Student: A glutamine on one of the target's helices touches all three binding loops of this nanobody. The target is a CARD domain-containing protein from Percomorphaceae, possibly just one domain of it.

Its sequence is: MSPQRLSSVRSEFVKRVSEPDLNQLLDELFQDGIINTEEMETAKTKSRADRAREVIDMVLKKGTQASSSLIAHLHELDPHLYQTLNL

The starting nanobody is: EVKLVESGGGLVQPGGSLRLSCAASGSIRRLPQMGWYRQTPGKQRDLVADIILTLFPNYGDSVKGRFTISRDNTKNTVYLQMNSLKPEDTAVYYCYGSRYNQPPYWGQGTQVTVSS

The predicted pose of the binder on its target:
Amino acid sequence: MSPQRLSSVRSEFVKRVSEPDLNQLLDELFQDGIINTEEMETAKTKSRADRAREVIDMVLKKGTQASSSLIAHLHELDPHLYQTLNL
Amino acid sequence: EVKLVESGGGLVQPGGSLRLSCAASGSIRRLPQMGWYRQTPGKQRDLVADIILTLFPNYGDSVKGRFTISRDNTKNTVYLQMNSLKPEDTAVYYCYGSRYNQPPYWGQGTQVTVSS
Repeated sequence: MSPQRLSSVRSEFVKRVSEPDLNQLLDELFQDGIINTEEMETAKTKSRADRAREVIDMVLKKGTQASSSLIAHLHELDPHLYQTLNL
Repeated sequence: EVKLVESGGGLVQPGGSLRLSCAASGSIRRLPQMGWYRQTPGKQRDLVADIILTLFPNYGDSVKGRFTISRDNTKNTVYLQMNSLKPEDTAVYYCYGSRYNQPPYWGQGTQVTVSS
């Protein structure tokens, strides 16, 4: 299931995801209504690796729809990373 | 406000095909989850199919292998390709859409009739 899939790749996601990908993911999750303004701005204050942890952990806490949305957005915006993570 | 508008319903013979469309319009708020339920008189609405963005389709058991859900992100539109139609597929088909942690929006429904 999507939360389990995300949880299994957390370490590699944090290691590999770029800052531009993270900023784009935040914008997409905001447009989905999954995160609010405060959550987005807090995440943007962090360094790349900590921002990645913030993004994936927020999504994991919010259940299956949120986890599926992150995976789908990543597939669209960075197909190479999606494939590398074996999602 | 989001408005959901269905199209593509009608009368079809058993074994035939139909393609339903649903467009979300009005306010530009994305509905990450969109899909279809159907209802016959006197029964509850049953899940036909839904999808999260373009990647995670889910189907009711009675339509699996015959129906295909897809989505066009650039048009905020969801489609249901209905093949190998049977009389038991006769129902009102409702488009729905939802955002995280909110009640779903529903369309007004479109009639599909499969007559022997």

What surrounds that glutamine?

Tutor: Counting straight along each chain, without antibody numbering, it is the target's Gln65. The site is mostly helical, with acidic Glu28, Asp32 and Glu76, nonpolar Ile71 and Ala72, and a loop holding Gly33 and Ile34. Every structure and binding effect we discuss is calculated, with nothing measured.

Student: The starting design is our running best. What happens with leucine in place of Arg30, in the binder's CDR1?

Tutor: It is predicted to destabilize the complex greatly. The arginine forms salt bridges with target Glu28 and Asp32 and hydrogen bonds to the Glu28 backbone. Uncharged leucine can do neither and finds no lasting partner. Contacts also shift in the other loops.

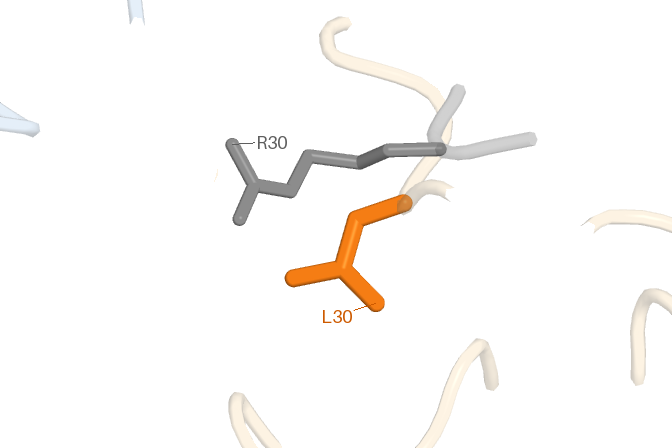
Leucine (orange) in place of binder Arg30 (gray), with the old binder laid onto the new pose; target residues, blue in other close-ups, are too distant to be drawn. In every panel, a dashed line is a polar contact in that particular model; the discussion ignores those that don't recur across predictions.

Student: And phenylalanine in place of Tyr100, in CDR3?

Tutor: That design comes out behind in the prediction. The ring still lies against target Ile34 and Lys62, but the backbone hydrogen bond to Gln65 gives way to simple contact. The mutation removes only a hydroxyl, so any effect on that bond is presumably indirect.

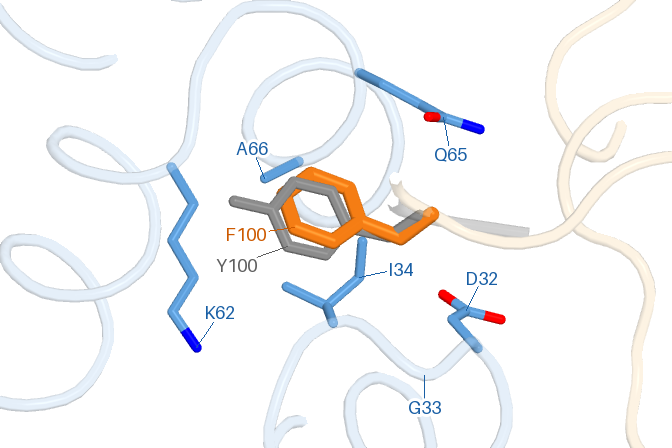
Phenylalanine in place of binder Tyr100, with target Ile34, Lys62 and Gln65.

Student: What about methionine in place of Phe56, in CDR2?

Tutor: The calculation strongly disfavors it. Methionine touches target Ser68 and Ile71 just as phenylalanine does, though binder Leu53 loses target Ser69. So small a change hardly explains the result; perhaps a flexible chain fits less snugly than a flat ring.

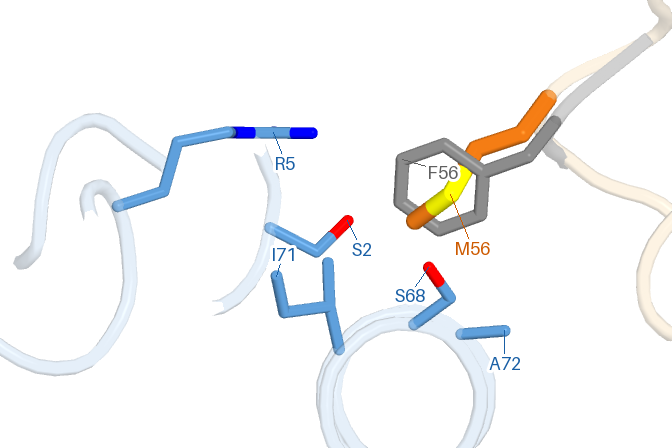
Methionine in place of binder Phe56, near target Ser68 and Ile71.

Student: Suppose we put leucine in place of Phe56.

Tutor: It is predicted to bind far worse. No reliable arrangement of the complex emerges, so there are no new contacts to read. Being hydrophobic is apparently not enough beside target Ser68 and Ile71.

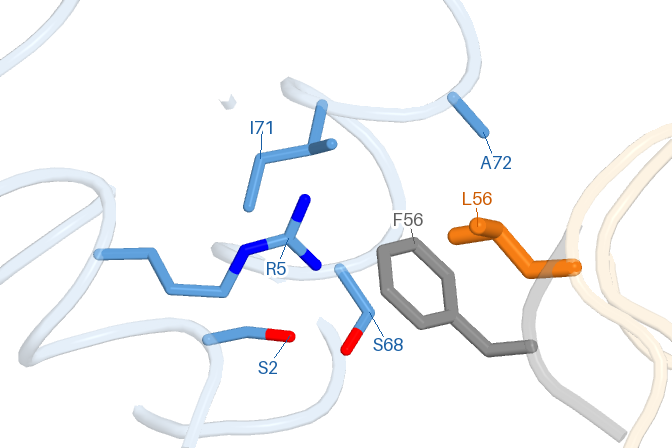
Leucine in place of binder Phe56, with target Ser68, Ile71 and Ala72.

Student: How does leucine in place of Ile52 fare, also in CDR2?

Tutor: The prediction is essentially unchanged. Both isomers rest against target Gln65 and Ser68. Binder Gln33 and Tyr100 lose their hydrogen bonds to Gln65, while Tyr100 gains one to the target's Lys62 backbone, which may compensate. We keep isoleucine.

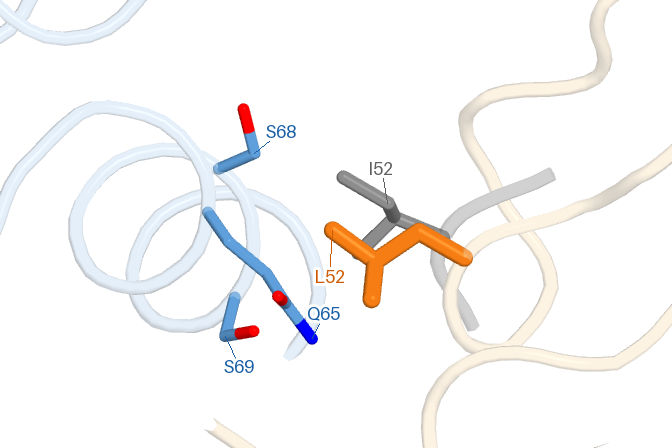
Leucine in place of binder Ile52, beside target Gln65, Ser68 and Ser69.

Student: What does valine in place of Arg30 do?

Tutor: It is expected to hurt, though less than leucine there. Valine likewise has no stable contact, and the salt bridges to target Glu28 and Asp32 vanish. A new one between binder Lys75 and target Glu76 may soften the loss. Both mutations suggest that this acidic patch wants a positive partner.

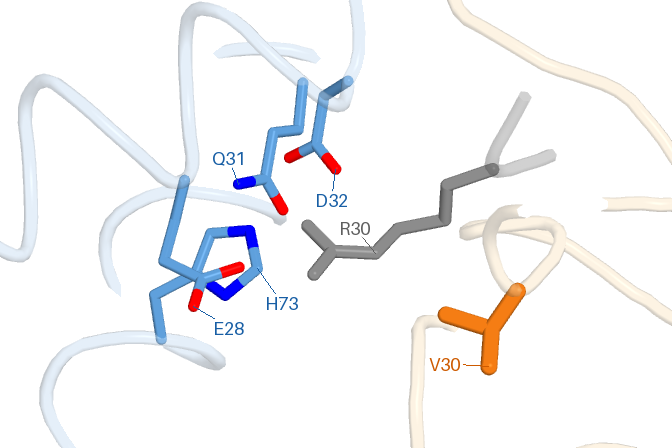
Valine in place of binder Arg30, with target Glu28, Gln31 and Asp32.

Student: And tyrosine in place of Phe56?

Tutor: This design falls far behind in the prediction. Tyrosine keeps the contacts with target Ser68 and Ile71, and also touches and hydrogen bonds to Arg5. Meanwhile binder Arg30 loses its bond to the target's Glu28 backbone. The contacts don't account for so large a penalty, and an added hydrogen bond is no guarantee of a gain.

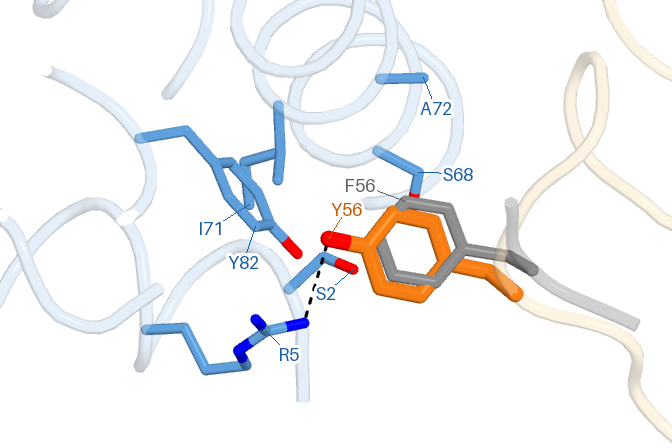
Tyrosine in place of binder Phe56, with target Arg5, Ser68 and Ile71.

Student: What about arginine in place of Leu53, in CDR2?

Tutor: It is predicted to stabilize the complex, and becomes the running best. Leucine lies against target Ser69, Ala72 and His73. Arginine gives up Ser69, keeps the others and forms a salt bridge with Glu76. Its long stem can plausibly do much of leucine's job while its tip reaches an acid. Binder Gln33 also settles against target Gln65.

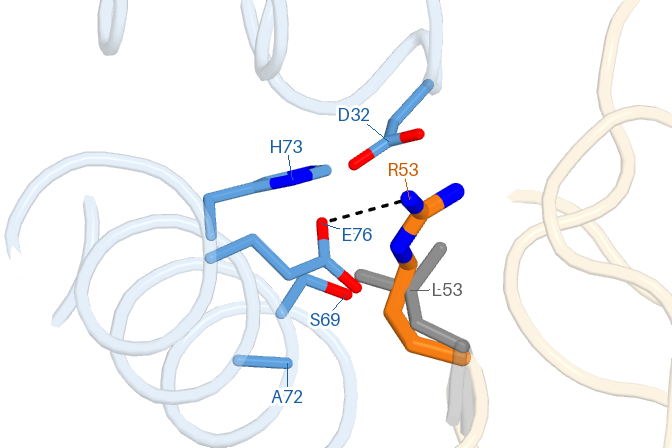
Arginine in place of binder Leu53, with target Ala72, His73 and Glu76.

Student: With Arg53 carried forward, what comes of leucine in place of Gln33, in CDR1?

Tutor: The design is predicted to bind much worse. The glutamine touches and hydrogen bonds to target Gln65, whereas leucine only grazes it. Binder Ser98 and Tyr100 lose their bonds to Gln65 too. An amide can both donate and accept hydrogen bonds, so Gln33 may organize this polar cluster.

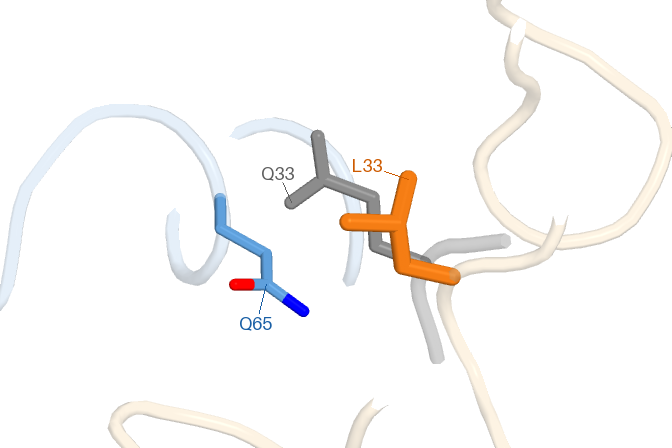
Leucine in place of binder Gln33, beside target Gln65.

Student: And asparagine in place of Ser98, in CDR3?

Tutor: The calculation disfavors it. Asparagine hydrogen bonds to target Gln65, as serine does in the running best. However, Gln65 loses its close packing with binder Gln33 and its bond to the Tyr100 backbone, while Tyr100 bonds to the target's Lys62 backbone. The larger side chain may crowd its neighbors.

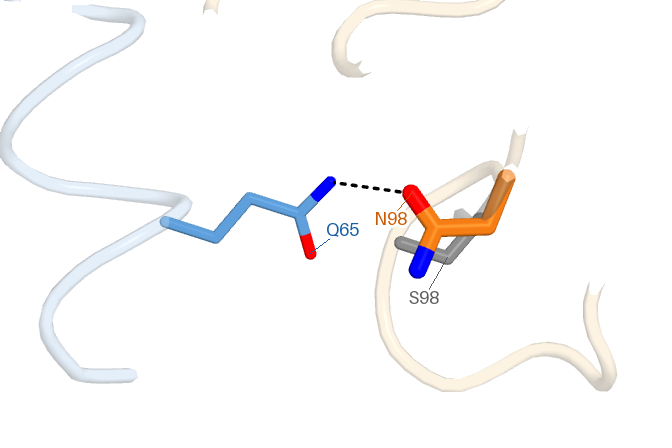
Asparagine in place of binder Ser98, beside target Gln65.

Student: How about aspartate in place of Tyr100?

Tutor: That is expected to hurt badly. The calculation cannot place this binder with confidence, so any reason is a guess. A short, charged side chain probably substitutes poorly for a ring lying against target Ile34 and Lys62, even with that lysine's positive charge nearby.

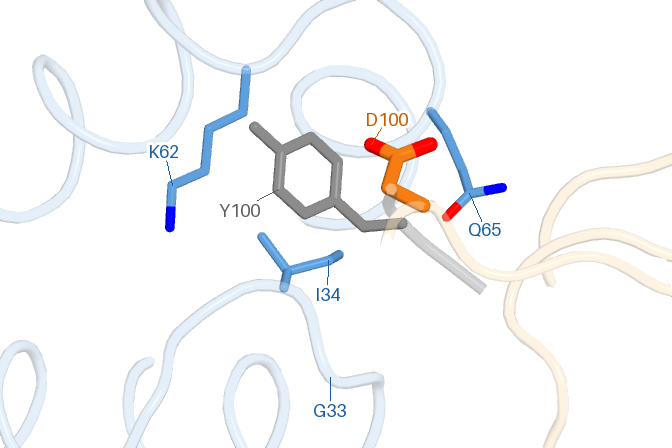
Aspartate in place of binder Tyr100, laid onto the earlier design's pose, with target Ile34, Lys62 and Gln65.

Student: What happens with valine in place of Phe56?

Tutor: It is predicted to destabilize the complex severely, and no trustworthy pose results. Valine is short and branches next to the backbone, so it probably cannot cover target Ser68 and Ile71 as the ring does.

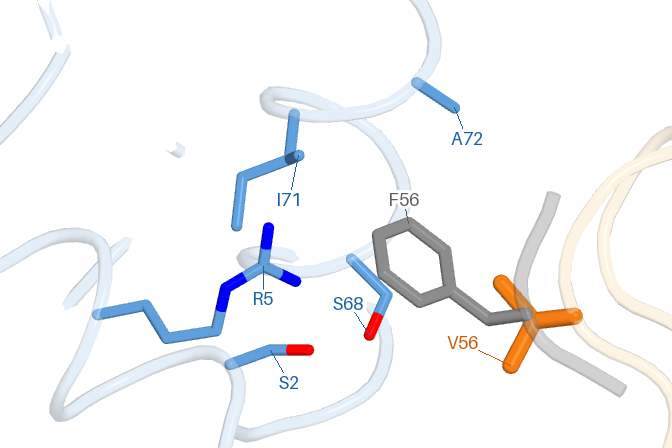
Valine in place of binder Phe56, with target Ser68, Ile71 and Ala72.

Student: And serine in place of Phe56?

Tutor: Serine comes out far behind in the prediction, with the binder's placement again uncertain. Small and polar, it presumably offers little to the nonpolar side chain of target Ile71.

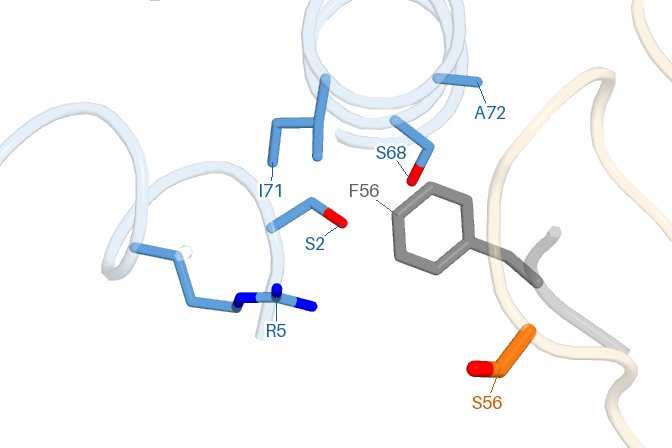
Serine in place of binder Phe56, laid onto the earlier design's pose, near target Ser68 and Ile71.

Student: What does leucine in place of Tyr100 give?

Tutor: It is predicted to bind about as well, so tyrosine stays. Leucine loses target Ile34 but retains Lys62 and the backbone hydrogen bond to Gln65, and binder Pro32 now touches Gln65. Neither ring nor hydroxyl seems essential. Since phenylalanine loses that backbone bond and falls behind, what may count is an uncharged side chain that lets the backbone sit suitably.

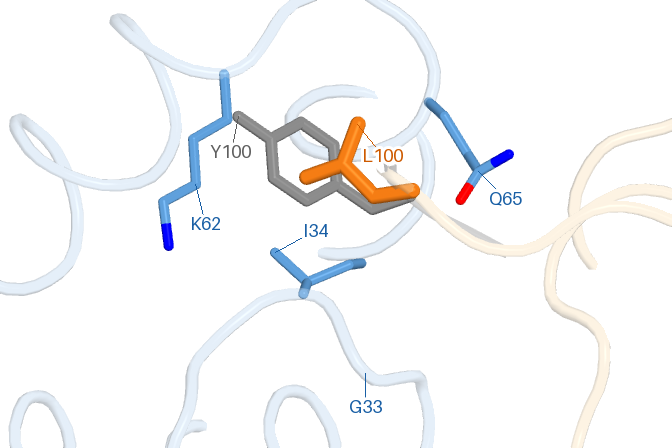
Leucine in place of binder Tyr100, with target Ile34, Lys62 and Gln65.

Student: What about threonine in place of Arg99, in CDR3?

Tutor: It is heavily disfavored by the calculation. Arginine hydrogen bonds to the backbone of target Gln31, while threonine merely brushes Asp32 and Gln65. Binder Gln33 also loses its packing against Gln65. Threonine has a hydroxyl to offer, but probably lacks the reach.

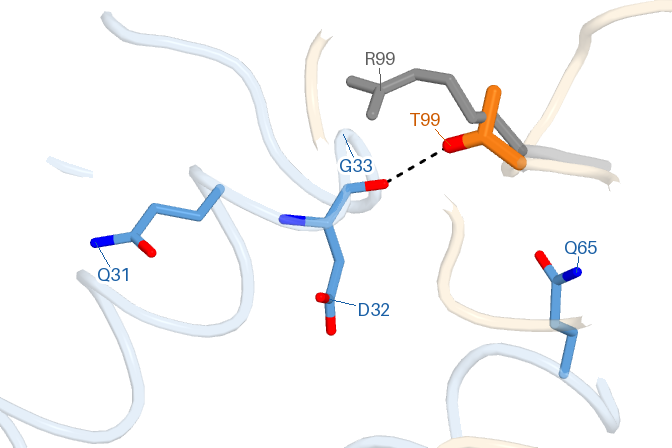
Threonine in place of binder Arg99, with target Gln31, Asp32 and Gln65.

Student: And aspartate in place of Phe56?

Tutor: That design is predicted to bind far worse. Aspartate hydrogen bonds to target Ser2 and Ser68, and binder Leu55 picks up target Ile71, but the ring's packing is gone. Binder Arg30 also loses a contact with target Gln31. The new polar bonds apparently cannot replace a broad nonpolar face.

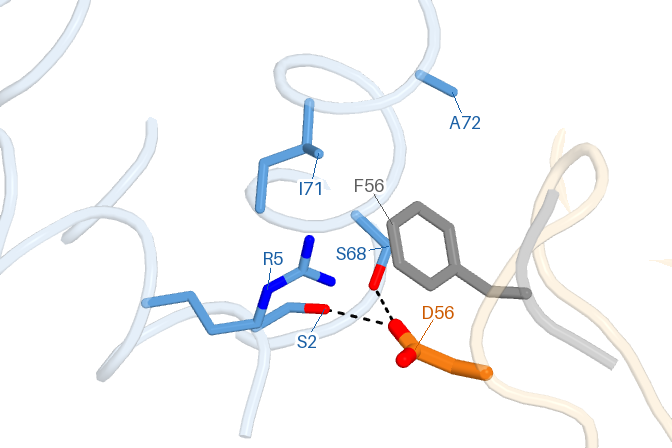
Aspartate in place of binder Phe56, with target Ser2, Ser68 and Ile71.

Student: How does isoleucine in place of Arg99 fare?

Tutor: It is expected to hurt a great deal. Isoleucine makes only glancing contact with target Asp32, Gly33 and Gln65. The bond to the target's Gln31 backbone disappears, as does binder Arg30's hydrogen bond to that residue. With threonine, this points to a need for a long hydrogen bond donor, possibly a positive one.

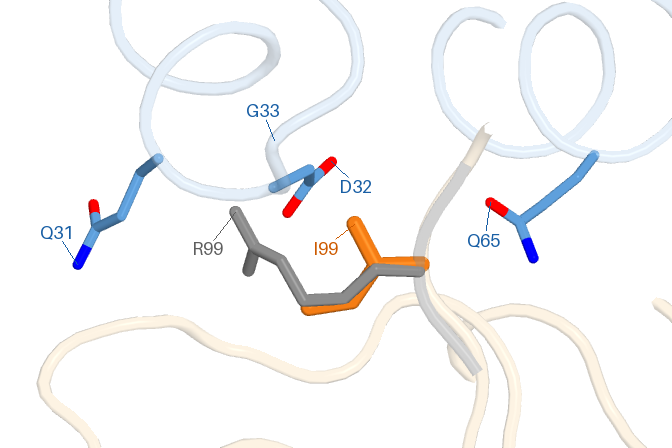
Isoleucine in place of binder Arg99, with target Gln31, Asp32 and Gly33.

Student: What about leucine in place of Phe56, now with Arg53 present?

Tutor: It again lands far behind in the prediction, without a dependable pose. The gain at binder position 53 does not appear to make up for removing the ring from target Ser68 and Ile71.

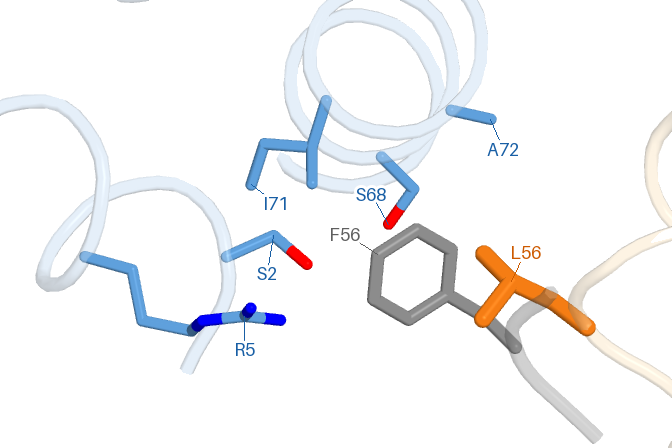
Leucine in place of binder Phe56 in the Arg53 design, near target Ser68 and Ile71.

Student: And lysine in place of Arg53?

Tutor: Lysine is favored by the calculation and becomes the running best. It keeps target Ala72 and His73, regains Ser69, and forms its salt bridge with Asp32 instead of Glu76. Binder Pro32 also gains contact with target Gln65. The slimmer side chain seems to combine the original leucine's packing with a charge pair.

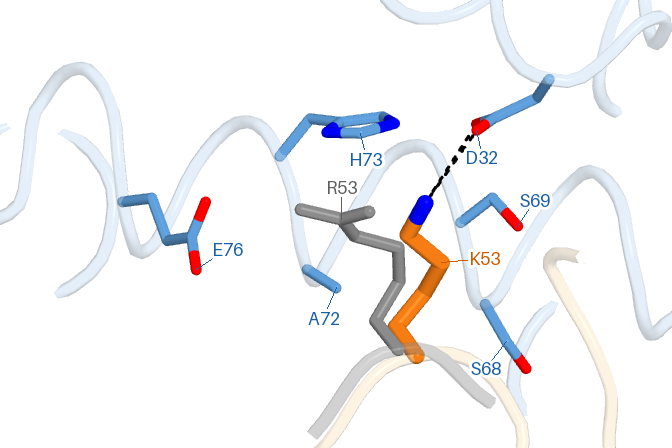
Lysine in place of binder Arg53, with target Asp32, Ser69, Ala72, His73 and Glu76.

Student: Which design is best overall?

Tutor: That one, whose only mutation from the start is lysine in place of Leu53. It is predicted to bind far better than the starting nanobody, and its modelled interface is confident.

Its sequence is: EVKLVESGGGLVQPGGSLRLSCAASGSIRRLPQMGWYRQTPGKQRDLVADIIKTLFPNYGDSVKGRFTISRDNTKNTVYLQMNSLKPEDTAVYYCYGSRYNQPPYWGQGTQVTVSS

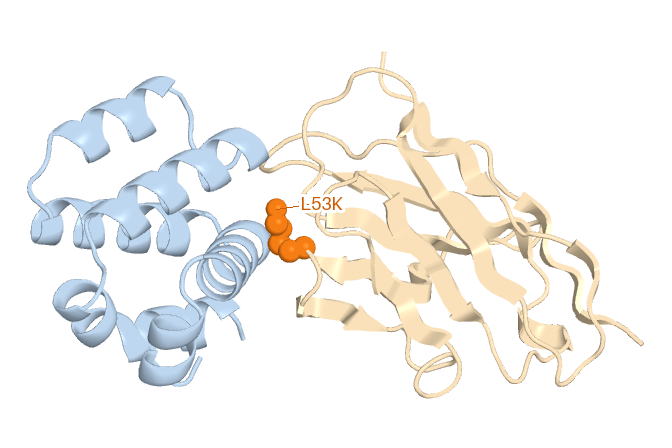
The whole final complex, with the target pale blue, the binder pale orange and the side chain that differs from the start as orange spheres.

Student: So what does this target want from a binder?

Tutor: The predictions favor long, positive side chains near its acids: binder Arg30 against target Glu28 and Asp32, and lysine, or next best arginine, at binder position 53, lying along target Ala72 and His73 while reaching a carboxylate. They also favor binder Arg99 bonding to the target's Gln31 backbone.

Around target Gln65, they favor hydrogen bonds from binder Gln33, a small Ser98 and the backbone of position 100. Against target Ser68 and Ile71, they favor binder Phe56 over every replacement tried, even tyrosine. There is some latitude at binder positions 52 and 100, where leucine does about as well as the original.

What they disfavor is replacing Phe56, trading the binder's Arg30 or Arg99 for shorter uncharged residues, putting leucine at 33 or asparagine at 98, and placing aspartate or phenylalanine at 100.